The target is a cyclin from Stentor coeruleus.

Target sequence: MSLVQGFLARIQRYLDKGVILSLPDQKNLVKLSQFIQGMFELMLFSEACFVSMAVYFDRLLSKKNDLINHLNMTRLIFISGVLAIKMHDDFSYKNSYYAKISGVPNHELNDLEKSFLQWIEYSLLVNKEEYDKYYTSLTSFKVNHP

Starting binder sequence: MKTLEEILEELKELFKNDGITEEKFEKIRKYYSNEEHKETLLKGIDKGGSIKYVYKQAKIILEQEEKEKQ

Modelled complex:
């Protein structure tokens, strides 16, 4: 679970620095941690999917950080994970399946996917250099400094 | 170092093997005729990207176009 802890530390850093907007009492990541852990178990989320998910989410932040807040953050993380599955797994389900797992209406998930893809300009390739950089960052924990 | 034309020919064969129509493949060719999209693709491949991932990315592009119900 070091990848999950590394990702949560990264999200906490974004919240502390105001990269992701939130109210002071909305910086508790316990519910996000539970969601991410449940998501990995239900979807059999591989390390490759997890690293790519982190890359896609960071690409989104670099383009549209003013649109991400504590209200939509979990859904945007989820759709980045769905896109990672589509890129890495030989088989992926239709979005209606992922909508059922997450409790998000299918039309909302489709709209999120479309917006996410448009915002990152369909940049879904993660080469070896970028993969290795993110893997190292996510497994280190101690690089979580303001 | 692959050219866009070489990449598109490899994609065309992969699409054909999956039973995806030439009409749908032509949408991918048109998508990558845009210079910004072309540069993003070539940069990703140049850094060690593989045709497998290019193919999966292309299928996601097609999926989005079909949801738009043009």
């Amino acid at each position: 679970m070091s990848l999950v802890q590394g990702f949560l530390a990264r999200i906490q850093r974004y919240l502390d620095k105001g990269v992701i907007l939130s109210l002071p009492d909305q910086k508790n990541l316990v519910k996000l941690s539970q969601f991410i852990q449940g998501m990995f178990e239900l979807m059999l989320f591989s390390e490759a999917c997890f690293v790519s998910m982190a890359v896609y989410f960071d690409r989104l932040l670099s383009k549209k950080n003013d649109l991400i807040n504590h209200l939509n953050m979990t859904r945007l993380i989820f759709i980045s994970g769905v896109l990672a599955i589509k890129m890495h797994d030989d088989f992926s389900y239709k979005n209606s399946y992922y909508a059922k797992i997450s409790g998000v209406p299918n039309h909302e998930l489709n709209d999120l996917e479309k917006s996410f893809l448009q915002w990152i300009e369909y940049s879904l390739l993660v080469n070896k250099e970028e993969y290795d950089k993110y893997y190292t960052s996510l497994t280190s924990f101690k690089v979580n400094h303001p | 170092m692959k050219t866009l034309e070489e990449i598109l020919e490899e994609l065309k064969e992969l699409f054909k093997n999956d039973g995806i129509t030439e009409e749908k493949f032509e949408k991918i060719r048109k998508y990558y005729s845009n210079e910004e999209h072309k540069e993003t693709l070539l940069k990703g491949i140049d850094k060690g990207g593989s045709i497998k991932y290019v193919y999966k990315q292309a299928k996601i592009i097609l999926e989005q176009e079909e949801k738009e119900k043009q």

All structures and binding effects here are model predictions, and experiments might show something different.

## Round 1: position 56

The first replacement is K to Y at position 56, in the binder's fourth helix. K56 rests against the target's M87 and hydrogen bonds to the backbone of D89.

The variant's affinity is estimated to be far lower than that of the starting design, which remains the current lead. The model cannot place the variant reliably on the target. A rigid aromatic ring probably cannot follow the path that flexible lysine takes over M87 to the backbone.

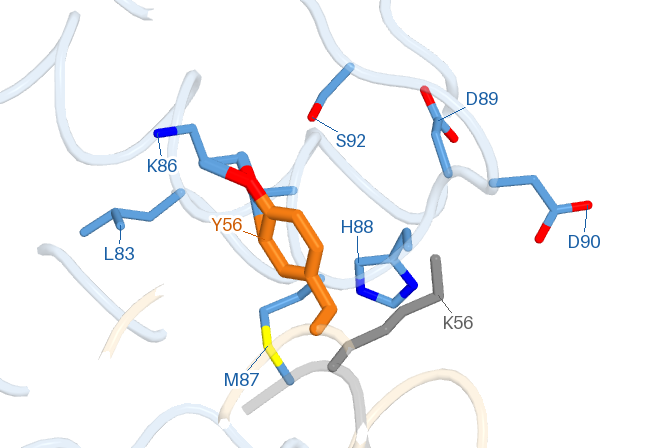
K to Y at position 56 near target K86, M87, H88 and D89, with the old side chain gray, the new one orange and target residues blue. Throughout, dashed lines are the polar contacts of just the one model drawn; the text counts only contacts that most of the models share.

## Round 2: position 67

Near the end of the same helix, the replacement is K to N at position 67. K67 touches and hydrogen bonds to target N110 and forms a salt bridge with E113, but also lies near the positive K86.

The predicted grip on the target neither tightens nor loosens, and the current lead stands. N67 makes no lasting contact. Lysine's attractions may have been roughly offset by repulsion from K86, so that losing both changes little.

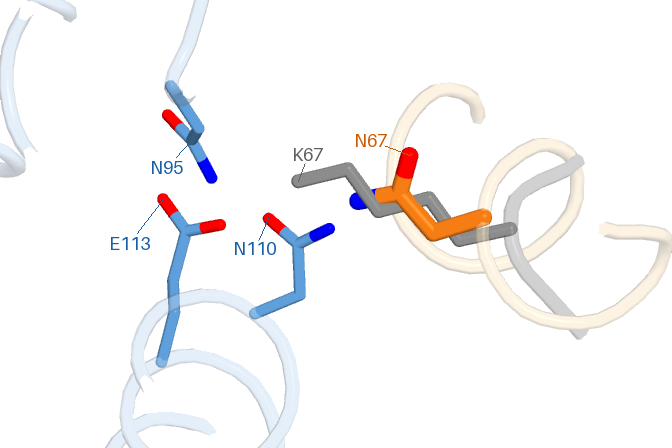
K to N at position 67, with target N95, N110 and E113.

## Round 3: position 31

In the binder's second helix, the replacement is Y to K at position 31. Y31 only grazes target E121 and Y122.

Computed against the current lead, the outcome is negative for binding, and the lysine is dropped. K31 finds no steady partner, even with E121 nearby. Elsewhere, binder V54 meets target L125 and binder K56 pairs with D90, without making up the loss. Tyrosine may matter more than its light contact suggests, perhaps by supporting the binder's own helices.

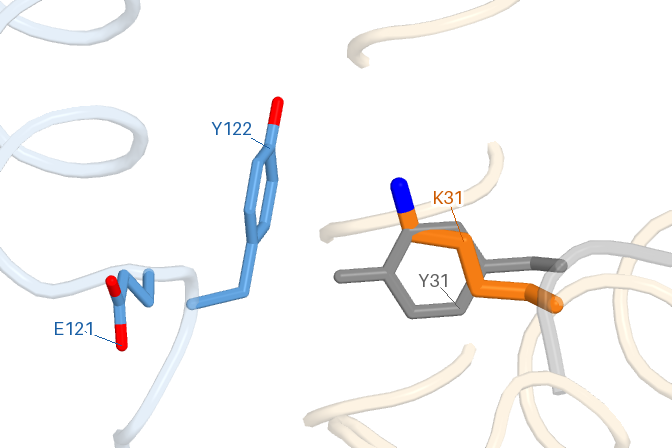
Y to K at position 31, with target E121 and Y122.

## Round 4: position 31

The next replacement is Y to L at position 31, again removing the ring that brushes target E121 and Y122.

Affinity is estimated to fall below that of the current lead, so Y31 stays. L31 does settle against Y122, and a few contacts appear elsewhere, but binder Y53 loses target H88 and binder Q64 loses Y122. A hydrophobic side chain alone seems insufficient here, and the shape of tyrosine may help seat the rest of the binder.

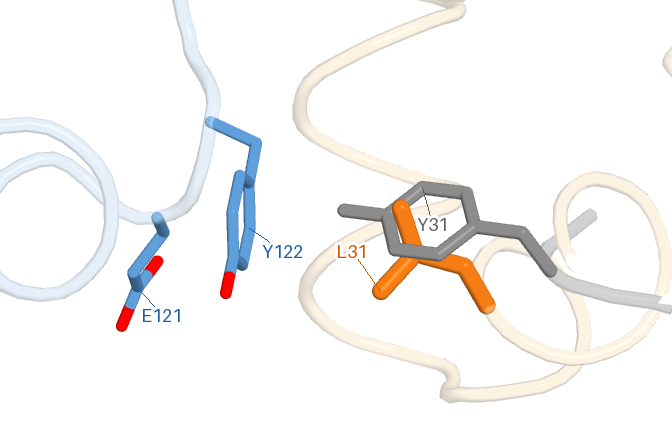
Y to L at position 31, beside target E121 and Y122.

## Round 5: position 67

This round makes the replacement K to L at position 67, where lysine contacts target N110 and E113 while sitting close to K86.

The modelled grip tightens, and the variant becomes the current lead. L67 lies against N110. Like asparagine, leucine removes the like-charge encounter with K86, but it also keeps a surface contact, which probably explains the difference. A salt bridge exposed to water can be worth less than a simple close fit.

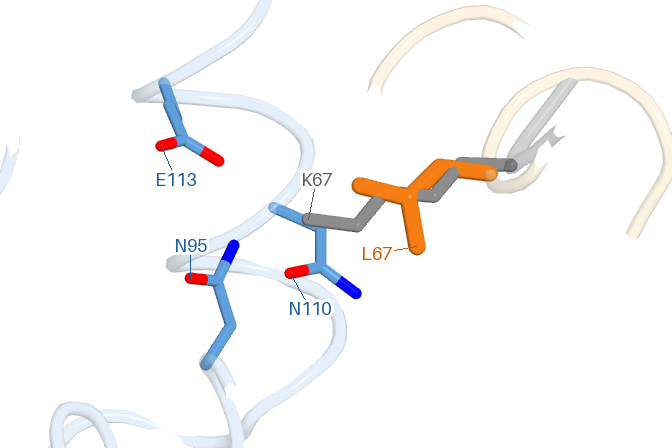
K to L at position 67, with target N95, N110 and E113.

## Round 6: position 53

The replacement is Y to K at position 53, early in the fourth helix. Y53 covers target M87 and H88.

The computed effect on binding is negative, and the current lead keeps its tyrosine. K53 still touches M87 and hydrogen bonds to H88. Nearby lysines gain contacts, while binder T40 loses target S123 and binder D46 loses N127 and K128. A broad ring probably covers methionine and histidine better than a thin charged chain does.

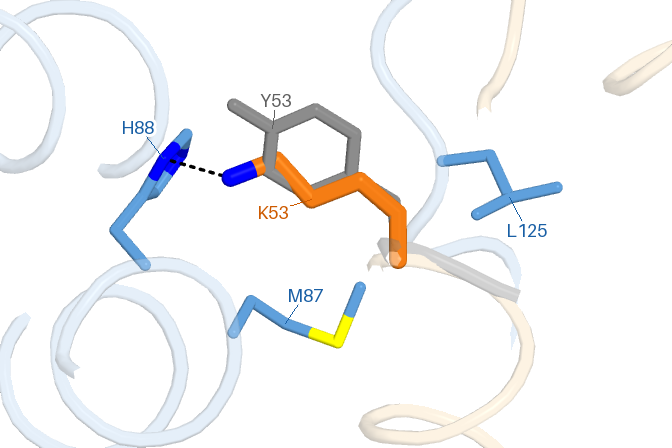
Y to K at position 53, with target M87, H88 and L125.

## Round 7: positions 31, 40 and 41

Three replacements come together: Y to F at position 31 and, in the third helix, T to H at position 40 and L to F at position 41. In the current lead, Y31 touches target Y122, T40 touches S123, and L41 skims L125.

The variant's affinity is estimated to be lower, and none of the three is kept. F31 retains Y122, H40 lies against E121, and F41 has no stable contact. Binder D46 loses N127 and K128, although binder K47 picks up N127. Larger side chains may shift the third helix, but no single replacement can be blamed.

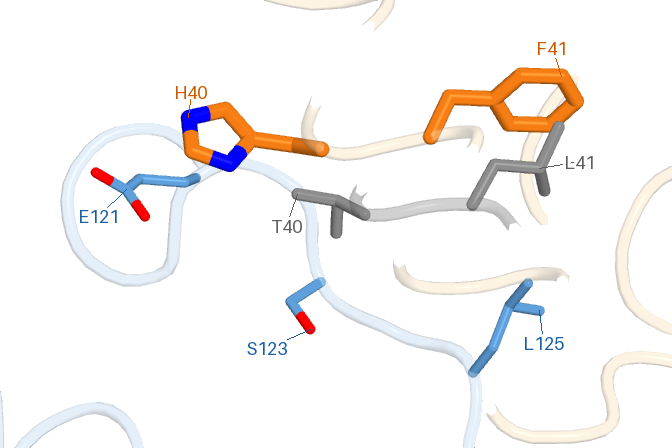
T to H at position 40 and L to F at position 41, with target E121, S123 and L125.

## Round 8: position 41

Here the only replacement is L to Y at position 41, where leucine makes slight contact with target L125.

The predicted grip loosens, leaving the current lead unchanged. Y41 reaches Y122, but binder D46 again loses N127 and K128 while binder K47 gains N127. Both variants with a ring at position 41 show this rearrangement, suggesting that extra bulk disturbs how the third helix sits.

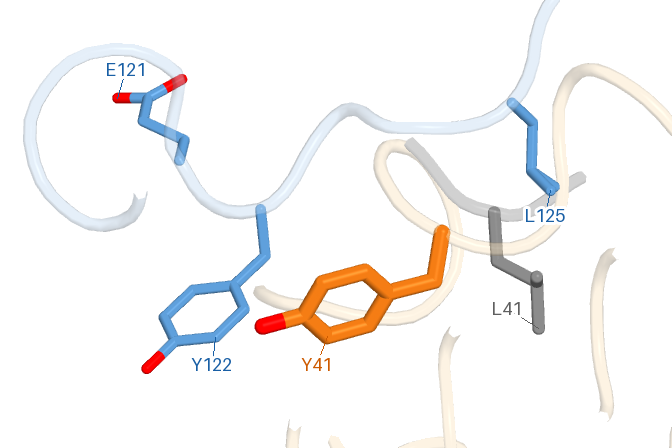
L to Y at position 41, with target E121, Y122 and L125.

## Round 9: position 56

The replacement is K to W at position 56, where lysine spans target M87 and bonds to the D89 backbone.

Compared with the current lead, the computed outcome is strongly negative for binding, and K56 stays. As with tyrosine, no reliable bound arrangement emerges. Both results suggest that this site has no room for a bulky ring, or needs the positive charge that both replacements remove.

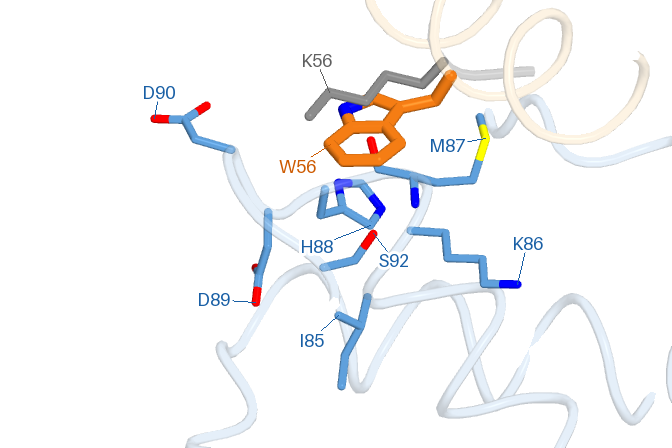
K to W at position 56, laid onto the earlier design's pose, with target K86, M87, H88, D89 and D90.

## Round 10: position 57

Next comes Q to L at position 57, in the fourth helix. Q57 sits among target M87, L124 and L125 and hydrogen bonds to the backbone of both leucines.

Affinity is estimated to be higher, and this variant becomes the current lead. L57 nestles against M87 and L124. The hydrogen bonds disappear, as do contacts from binder Y31 to Y122, D46 to K128 and I60 to L124. The likely gain is a better match to hydrophobic neighbors: burying an amide means stripping away its water, a cost that its hydrogen bonds may not fully repay.

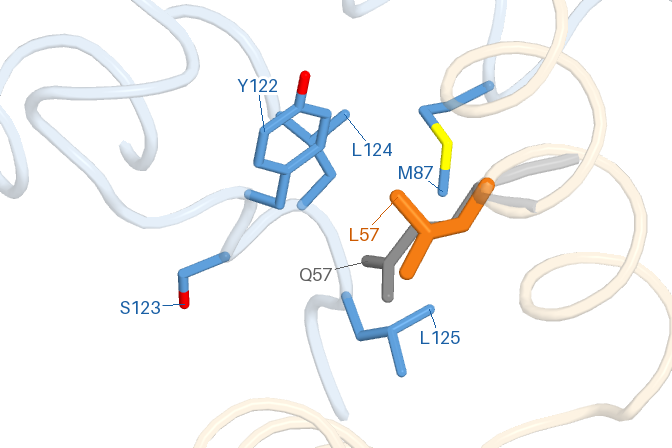
Q to L at position 57, with target M87, Y122, L124 and L125.

## Round 11: positions 53, 60 and 63

The fourth helix receives Y to T at position 53, I to S at position 60 and E to T at position 63. Y53 lies over target M87 and H88, I60 fits against K86, M87 and L117, and E63 forms a salt bridge with K86 while lying near the negative E113.

The modelled grip loosens sharply, and all three are discarded. The binder no longer has a dependable position on the target. Shortening these side chains together probably removes much of the surface that fits around K86 and M87, though their individual shares cannot be separated.

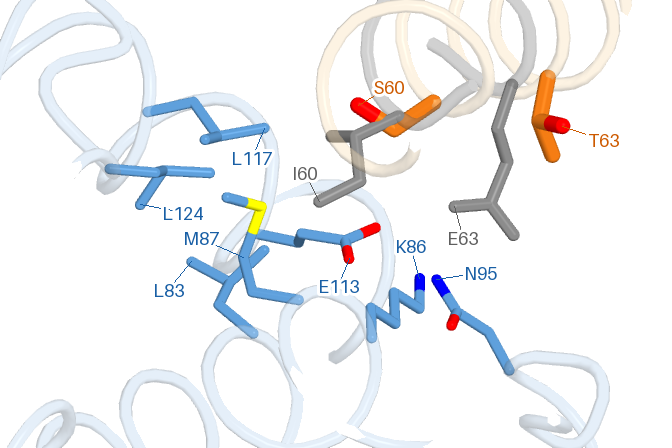
I to S at position 60 and E to T at position 63, laid onto the earlier design's pose, with target K86, M87, E113 and L117.

## Round 12: position 64

The replacement is Q to R at position 64, also in the fourth helix. Q64 hydrogen bonds to target E113 and leans on L117 and Y122.

The computed outcome is flat for binding, so the current lead retains Q64. R64 forms a salt bridge with E113, bonds to the N110 backbone and touches K114, L117 and Y122. Meanwhile, binder I60 loses L117 and binder E36 comes near the like-charged E121. These changes may cancel, so a richer set of contacts need not mean stronger predicted binding.

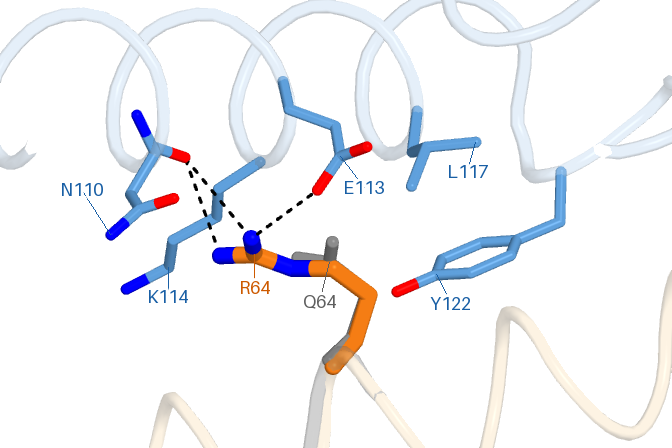
Q to R at position 64, with target N110, E113, K114, L117 and Y122.

## Round 13: position 56

This round tries K to R at position 56, replacing the lysine that contacts target M87 and the D89 backbone.

The variant's affinity is estimated to be close to that of the current lead, which stays in place. R56 lies along M87 and H88, hydrogen bonds to their backbone and forms a salt bridge with D90. Unlike the aromatic residues, arginine shares lysine's flexibility and positive charge, which is probably what this site requires.

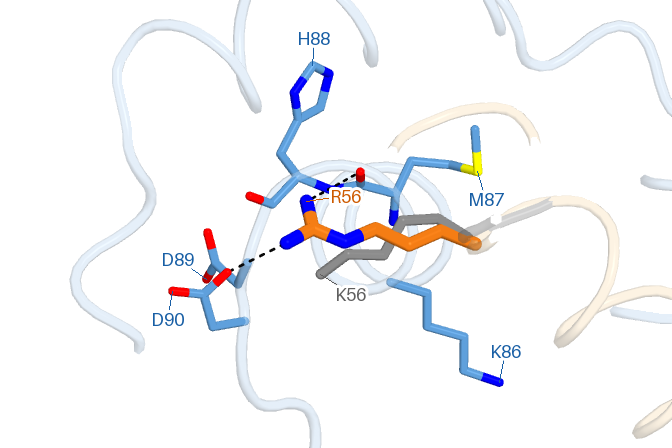
K to R at position 56, with target M87, H88, D89 and D90.

## Round 14: positions 36, 44 and 49

The replacements are E to K at position 36 and G to A at position 44, both in the third helix, and G to T at position 49, in the following loop. E36 and G49 have no steady target contact, and G44 just brushes target L125 and N127.

The predicted grip tightens, and all three pass into the new current lead. K36 forms a salt bridge with E121, T49 rests on L125, and A44 touches L125 only lightly. Binder I60 also regains L124. Charge pairing, added cover for L125 and the helix-favoring nature of alanine could each contribute, but none is tested alone.

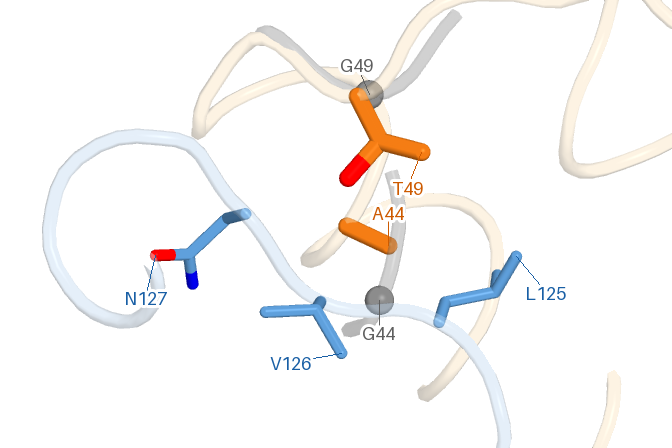
G to A at position 44 and G to T at position 49, with target L125, V126 and N127.

## Round 15: position 67

The replacement is L to V at position 67, where leucine lies against target N110.

Computed against the current lead, the result is negative for binding, so L67 is retained. V67 makes no consistent contact. Valine is probably too short to reach N110, and its branching next to the backbone suits a helix less well. Together with the asparagine result, this suggests that reach matters as well as removing the charge.

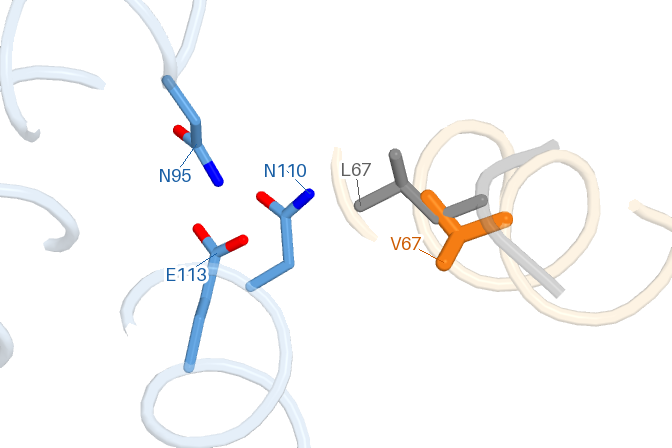
L to V at position 67, with target N95, N110 and E113.

## Round 16: position 63

The replacement is E to Q at position 63. E63 pairs with target K86 but sits close to the similarly charged E113.

Affinity is estimated to be about the same, and the current lead keeps E63. Q63 hydrogen bonds to K86. Giving up the salt bridge is plausibly balanced by this bond and by relief from the repulsion with E113.

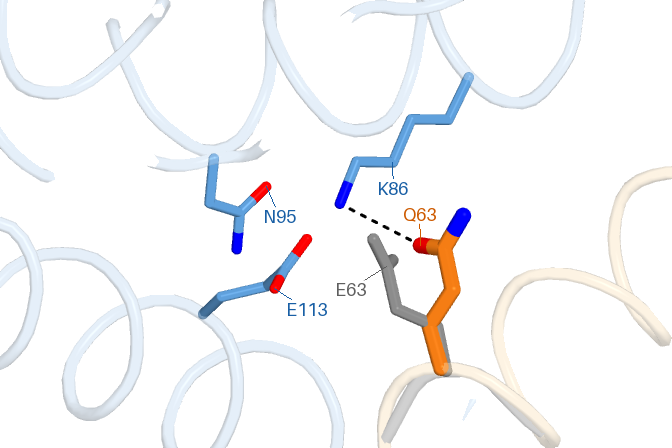
E to Q at position 63, with target K86, N95 and E113.

## The final design

The best design is the lead from round 14, carrying K36, A44, T49, L57 and L67. It is predicted to bind far better than the starting design, with a confidently modelled interface.

Final binder sequence: MKTLEEILEELKELFKNDGITEEKFEKIRKYYSNEKHKETLLKAIDKGTSIKYVYKLAKIILEQEELEKQ

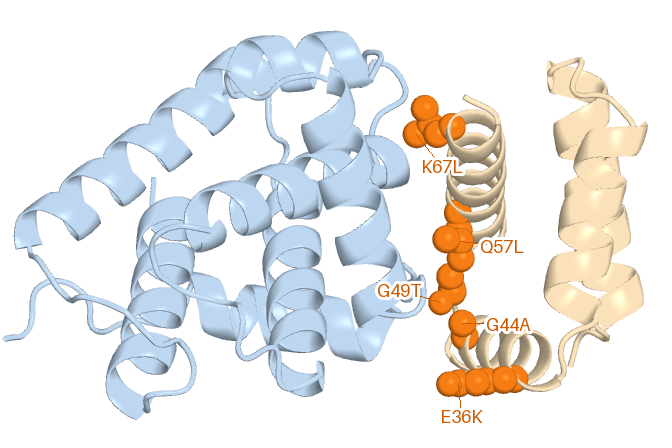
The final complex, with the target pale blue, the binder pale orange and side chains that differ from the start as orange spheres.

## What this target wants

The predictions favor a binder whose fourth helix covers the hydrophobic patch formed by target M87, L117, Y122, L124 and L125. Binder L57, I60 and I61 supply the aliphatic center, with leucine preferred to glutamine at position 57. At one end, position 53 favors tyrosine over lysine beside target H88. At the other, position 67 favors leucine, which is uncharged and long enough to reach target N110.

Around this center, the predictions favor polar side chains. Position 56 needs a long, flexible, positive residue, either lysine or arginine. Position 63 accepts glutamate or glutamine opposite target K86, and position 64 accepts glutamine or arginine opposite E113. Binder E68 pairs with target K114, though it is never varied. K36, A44 and T49 are favored as a group, extending the interface to target E121 and adding cover for L125.

The changes to avoid, by these predictions, are aromatic rings at position 56, added bulk at position 41, lysine or leucine in place of Y31, valine in place of L67, and shrinking positions 53, 60 and 63 together.